# A nanobody against a Clostridium resolvase HTH domain-containing protein

The starting design is a nanobody (VHH) that sits against its target, a resolvase HTH domain-containing protein from Clostridium, using both its CDR loops and a face of its framework. Every structure and outcome here comes from computational prediction, and none has been measured at the bench.

Target sequence: MNELDQLRKENAELKDEISRLKNRGAGRHNKFNAYQISNMKNARHKGLTYKQIAEIYNCSTSLIHKLINEK

Starting nanobody: QVQLQESGGGLVQAGGSLRLSCVASGRTISDDVMVWFRQAPGKERKFVAAIAGNRIVYAESVKGRFTISRDNAKNTVHLQMNSLKPEDTAVYYCHSFGNYGSGSYWGKGTQVTVSS

Folding the sequences together gives this model.
């Protein structure tokens, strides 16, 4: 395997890892990063209900309520 | 520079249809939560519809009449409005929540007027 083939393999592996990280999110919650949580708070301020926000983010209303009111 | 530009508003008789478009520039919106809001004169802005990936949410007052969609190739969100009623009269605003960045962005709005 030459150096070019090794680099192509490493590039493909890195692309796969980036995709997995994006699917898992970032921050202290497995599903949602800090930017998403900030947007949930903004959506609530703009008058969306907890149920509507939960449907947008595909999770329970209990989790949305917890994330929005977290210190 | 993120900019959102709504178009497609106008005057229509009750029972009619309009198709709104929201074109984004300065940022790809394919990963954003994109939302339509509307504001009737003297009222607060109210939620109409949202699209996030393959998930779509409607306000109860528009379910079955309005359809939100996204064209990622054109960086555009649409709102197809059918069976329009006078109570749908408002300025319609496109709004973006980015998944990977702070801030939210508003368009300038497009007027929809439904006559009886």

Numbering runs sequentially along each chain and follows no antibody scheme. From the framework, F37 and W106 lie against target K46, while F37 and F47 cover target L48, with F47 also reaching Q52. The binder's V33, A50, R55 and V57 surround target I56. In CDR3, H95 meets target K46, F97 rests on target N39, N42 and A43, and the backbones of G98 and N99 hydrogen-bond to target N39 and N33, respectively.

Each mutant is built on the running best and compared with it, beginning with this design.

## CDR2 at target I56 and CDR3 at target N39

The first mutant is R55→T, in CDR2, where the arginine hydrogen-bonds to the backbone of target I56 and lies against I56 and N58. The predicted effect is negative. No reliable pose emerges, so we can only infer that a short, branched threonine fails to reach these residues.

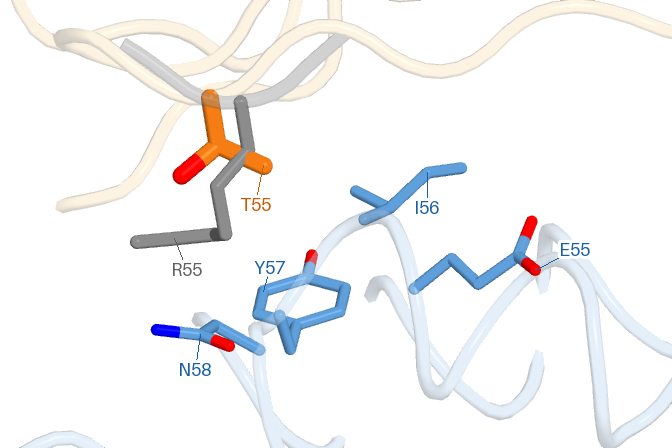
R55→T beside target E55, I56, Y57 and N58, with the old side chain gray, the new one orange and the target's residues blue. Here and below, any dashes link polar atoms that lie close in one sampled model; a bond that most other predictions lack is treated as absent in the text.

F97→H + Y100→L changes the ring on target N39, N42 and A43, along with a tyrosine that only grazes target N33 and Y35. This mutant is predicted to bind much more weakly. It cannot be placed with confidence, and either mutation could be responsible.

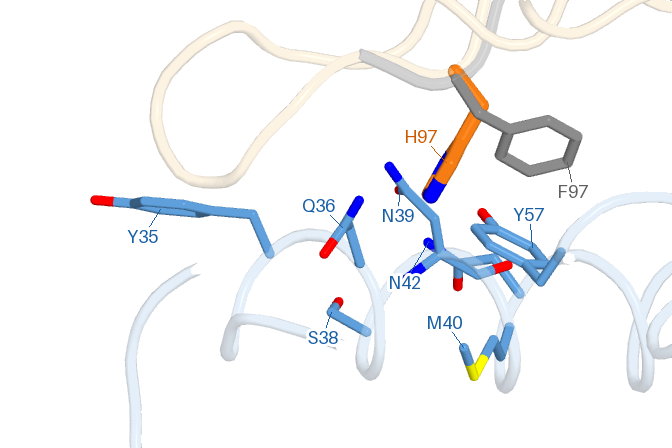
F97→H, laid onto the earlier pose, near target Q36, N39 and N42.

R55→K keeps the positive charge of the arginine that contacts target I56 and N58. The predicted effect is strongly negative, again without a dependable pose. Since lysine fares even worse than threonine, charge alone seems not to be what this position needs.

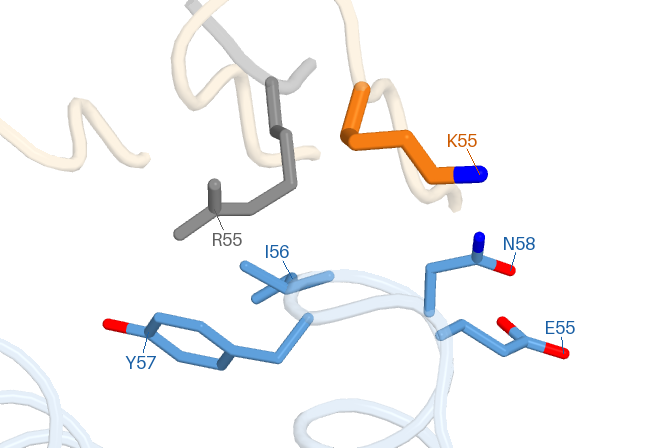
R55→K with target E55, I56, Y57 and N58.

V33→I + G98→D enlarges a CDR1 valine touching target I56 and Y57, and adds a side chain to the glycine whose backbone bonds to target N39. Predicted binding is essentially unchanged, and neither mutation is kept. Both positions hold their contacts, and binder N99 gains a hydrogen bond to target N39, so the extra atoms appear to be tolerated without being useful.

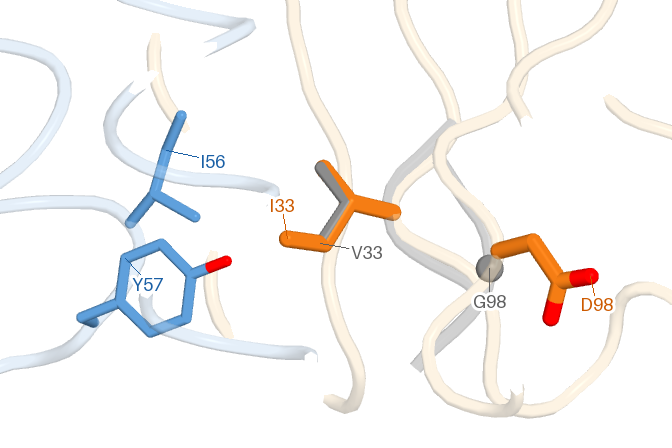
V33→I + G98→D with target I56 and Y57, the old binder laid onto the new pose.

A52→R replaces a CDR2 alanine that just brushes target I56. The predicted effect is positive, and this becomes the running best. The arginine lies against target I56 and Y57, the pose shifts, and binder V33 loses its contact with I56. The long side chain probably covers hydrophobic and aromatic surface that alanine cannot reach.

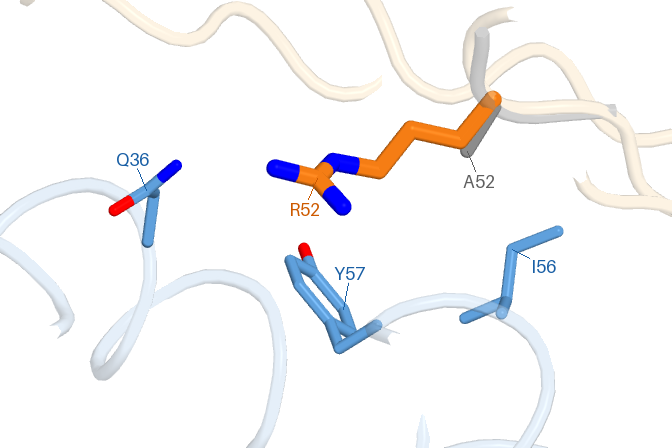
A52→R with target Q36, I56 and Y57, the old binder laid onto the new pose.

## Around target Y57, N58 and K46

Next comes R55→H + N99→E. In the shifted pose, R55 bonds to the backbone of target E55 and touches I56 and N58, while N99 only skims target N33, Y35, Q36 and N39. The pair is predicted to bind more tightly, and both mutations are carried forward. H55 keeps the packing without the hydrogen bond. E99 lies against target Q36 and Y57 and hydrogen-bonds to both, while binder V33 trades target Y57 for I56. A carboxylate is a good acceptor for amide and phenol donors, which may explain the gain, although this mutant does not separate the two mutations.

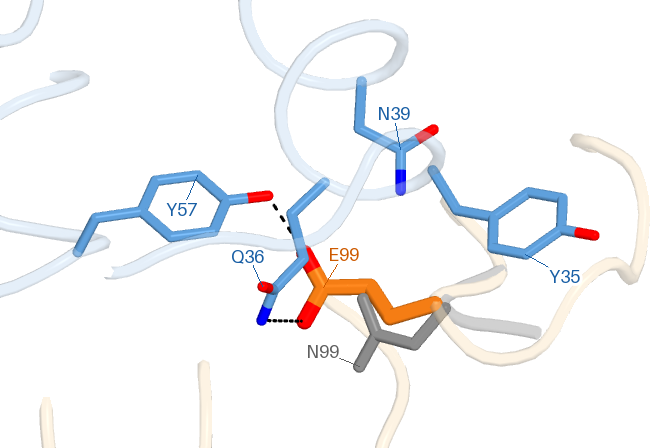
N99→E with target Y35, Q36, N39 and Y57, the old binder laid onto the new pose.

H55→S + F97→P alters the histidine on target I56 and N58 and the phenylalanine on target N39, N42 and A43. Predicted binding is far weaker, and the pose is uncertain. Serine offers little packing surface and proline constrains the CDR3 backbone, so either could do the damage.

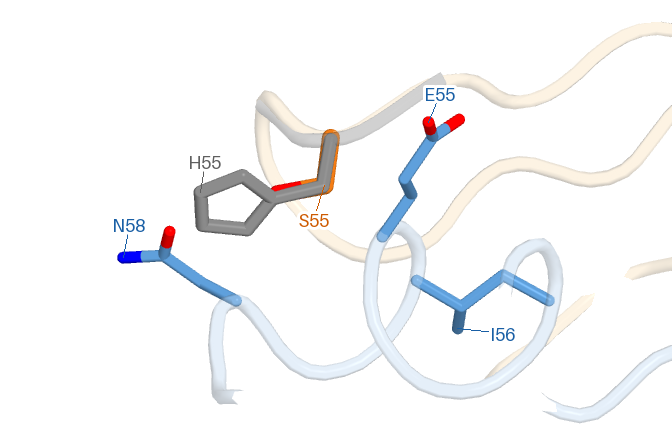
H55→S, laid onto the earlier pose, beside target E55, I56 and N58.

H55→W + H95→K changes that same histidine and the one resting on target K46. Here the predicted effect is strongly negative, with no trustworthy pose to inspect. Tryptophan may be too bulky, and the new lysine may repel target K46, but the two effects cannot be told apart.

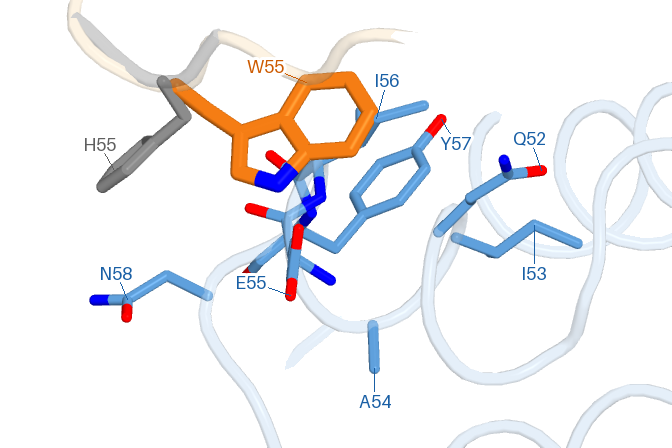
H55→W, laid onto the earlier pose, along target Q52 to N58.

F97→M exchanges the ring on target N39, N42 and A43 for a flexible hydrophobic chain. The mutant is predicted to bind more tightly and takes over as the running best. M97 keeps only the contact with N39, and binder V33 lets go of target I56. Meanwhile, in CDR1, R27 forms a salt bridge with target D5, and T28 touches target M1 and bonds to its backbone. Perhaps the slimmer side chain lets the partners settle together more easily, as its own contacts do not explain the gain.

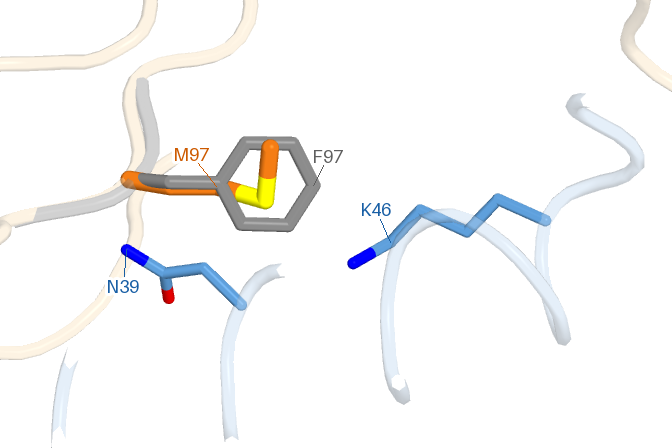
F97→M with target N39 and K46, the old binder laid onto the new pose.

## The target's Q52 helix and the middle of CDR3

V57→A trims a CDR2 valine that sits on target Q52, E55 and I56. The predicted effect is neutral, so valine stays. Alanine still touches Q52 and I56, and the backbone of binder Y58 gains a bond to target Q52, suggesting that a small side chain suffices. The CDR1 contacts with target M1 and D5 disappear at no evident net cost.

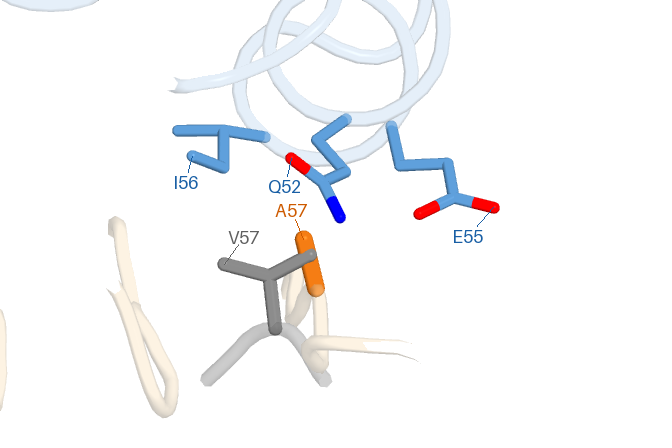
V57→A against target Q52, E55 and I56.

I56→V + G101→N involves the binder's own I56, which has no consistent target contact, and a glycine that grazes target Y35. Predicted binding hardly moves, and the pair is dropped. Neither new residue engages the target any further, which probably explains the indifference. The CDR1 contacts with target M1 and D5 are again lost.

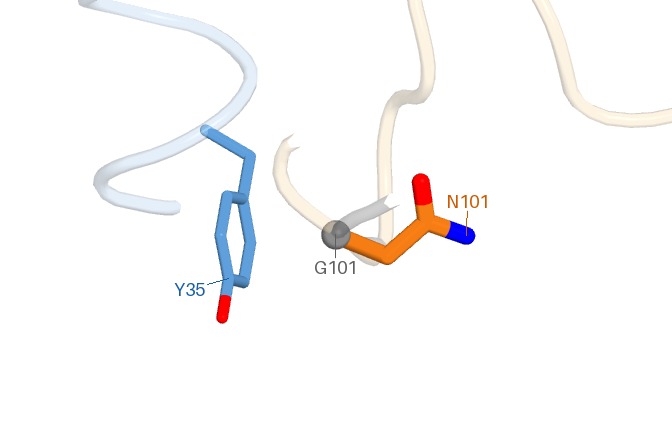
G101→N near target Y35.

R52→K + E99→A changes two residues that both touch target Y57. In the running best, R52 also lies on target I56 and bonds to its backbone. E99 hydrogen-bonds to Y57, touches target Q36 and bonds through its backbone to target N33. This mutant is predicted to bind more weakly. K52 keeps the packing but loses the hydrogen bond, and A99 makes only glancing contact. Binder V33 regains target Y57, and the salt bridge to target D5 goes. Lost hydrogen bonds at either mutated position could account for the decline.

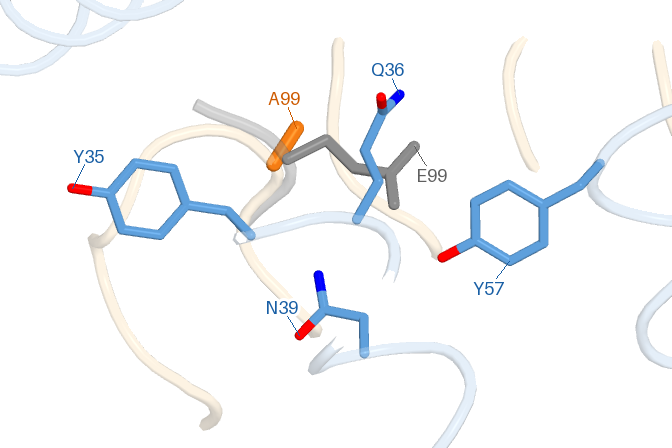
E99→A with target Y35, Q36, N39 and Y57.

Y100→F removes the hydroxyl from a tyrosine that now rests on target K9 and A12. There is no appreciable predicted change, and tyrosine is retained. The phenylalanine only skims target E13, N33 and Y35, and binder R27 loses its salt bridge to target D5. These contacts with the target's first helix seem to contribute little.

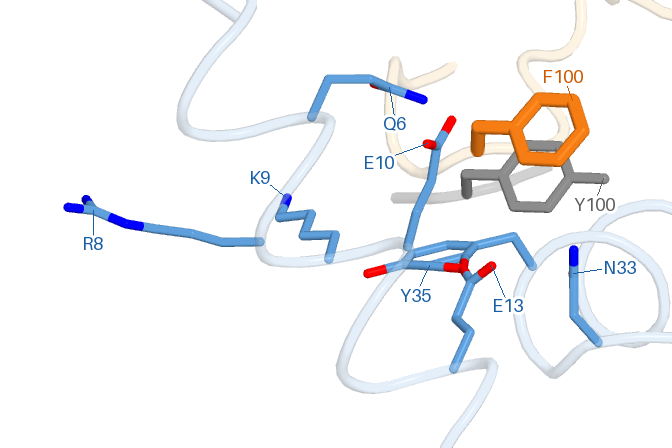
Y100→F among target residues including K9, E13, N33 and Y35.

V57→L + E99→N enlarges the valine on target Q52, E55 and I56, and restores asparagine in place of the glutamate contacting target N33, Q36 and Y57. The predicted effect is large and negative. With no reliable pose, crowding by leucine and loss of the glutamate's bonds are both possible causes.

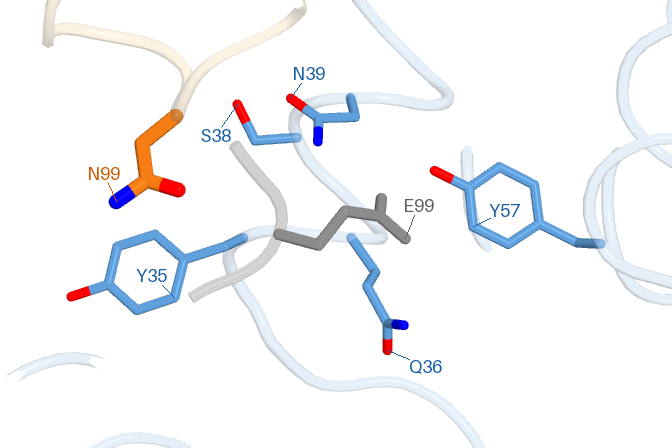
E99→N, laid onto the earlier pose, near target Y35, Q36, N39 and Y57.

E99→N alone replaces that glutamate and leaves V57 in place. It is predicted to bind much more weakly. The asparagine merely brushes target N33, Y35, Q36 and N39, the bond to target Y57 is gone, and CDR1 loses target M1 and D5. Glutamate's reach and carboxylate probably anchor this loop, though the contacts do not explain why the alanine-containing pair suffers less. Because this mutation is so damaging by itself, the previous mutant says little about leucine.

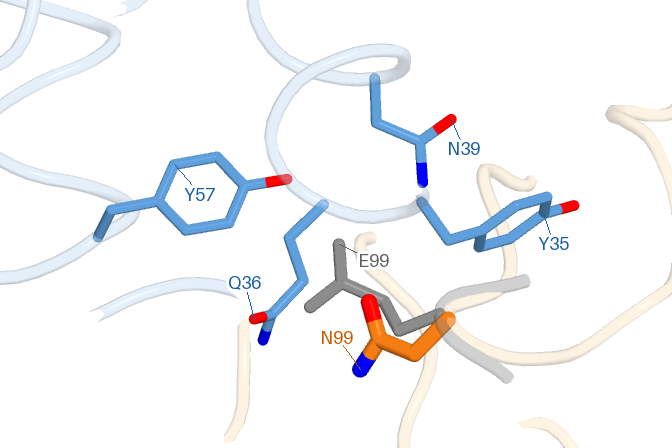
E99→N with target Y35, Q36, N39 and Y57.

V57→K puts a long, charged side chain where valine meets target Q52, E55 and I56. Predicted binding weakens sharply, and no convincing pose is found. Although target E55 is close by, the site probably suits a compact nonpolar group, which would also fit the tolerance of alanine.

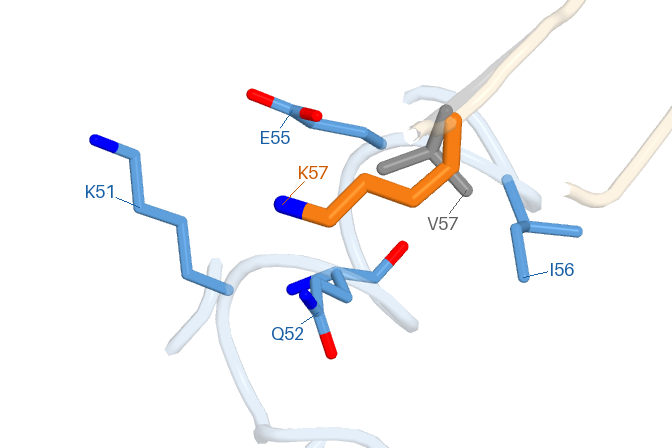
V57→K, laid onto the earlier pose, beside target K51, Q52, E55 and I56.

## The whole interface

The best design overall carries A52→R + R55→H + F97→M + N99→E. It is predicted to bind much more tightly than the starting nanobody, and its interface is modelled with confidence.

Final nanobody: QVQLQESGGGLVQAGGSLRLSCVASGRTISDDVMVWFRQAPGKERKFVAAIRGNHIVYAESVKGRFTISRDNAKNTVHLQMNSLKPEDTAVYYCHSMGEYGSGSYWGKGTQVTVSS

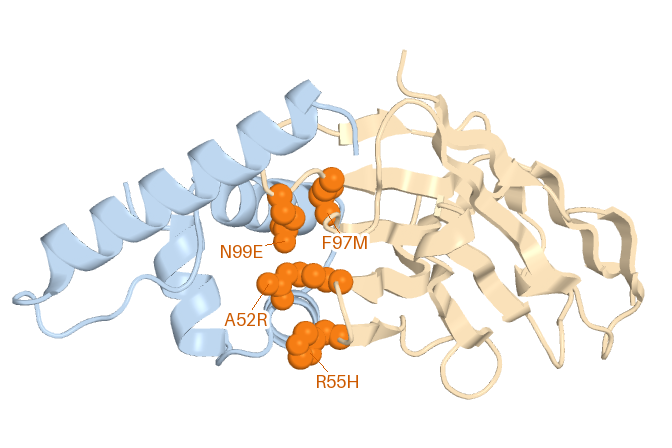
The final complex, with the target pale blue, the binder pale orange and the side chains that differ from the start as orange spheres.

The predictions favor a binder that approaches target I56 and Y57 from both CDR2 and CDR3. Arginine at binder position 52 covers both residues and bonds to the backbone of I56, while glutamate at 99 bonds to Y57 and lies against target Q36. Single mutations support each of these choices, as well as methionine over phenylalanine at 97, against target N39. Position 57 suits a small nonpolar residue, valine or alanine. Histidine serves at 55, against target I56 and N58, though its own contribution is never isolated.

The binder's F37, F47, H95 and W106 cover the patch around target K46 and L48 in both the starting and final designs, but none is tested alone. The contacts made by binder R27, T28 and Y100 near the target's N-terminus appear to matter less, since they can vanish with little predicted effect.

The predictions argue against lysine or threonine at binder position 55, lysine at 57, and a return to asparagine at 99. Serine or tryptophan at 55, lysine at 52 or 95, histidine or proline at 97, alanine at 99, and leucine at 57 or 100 lose ground only in pairs, so the case against each is less certain.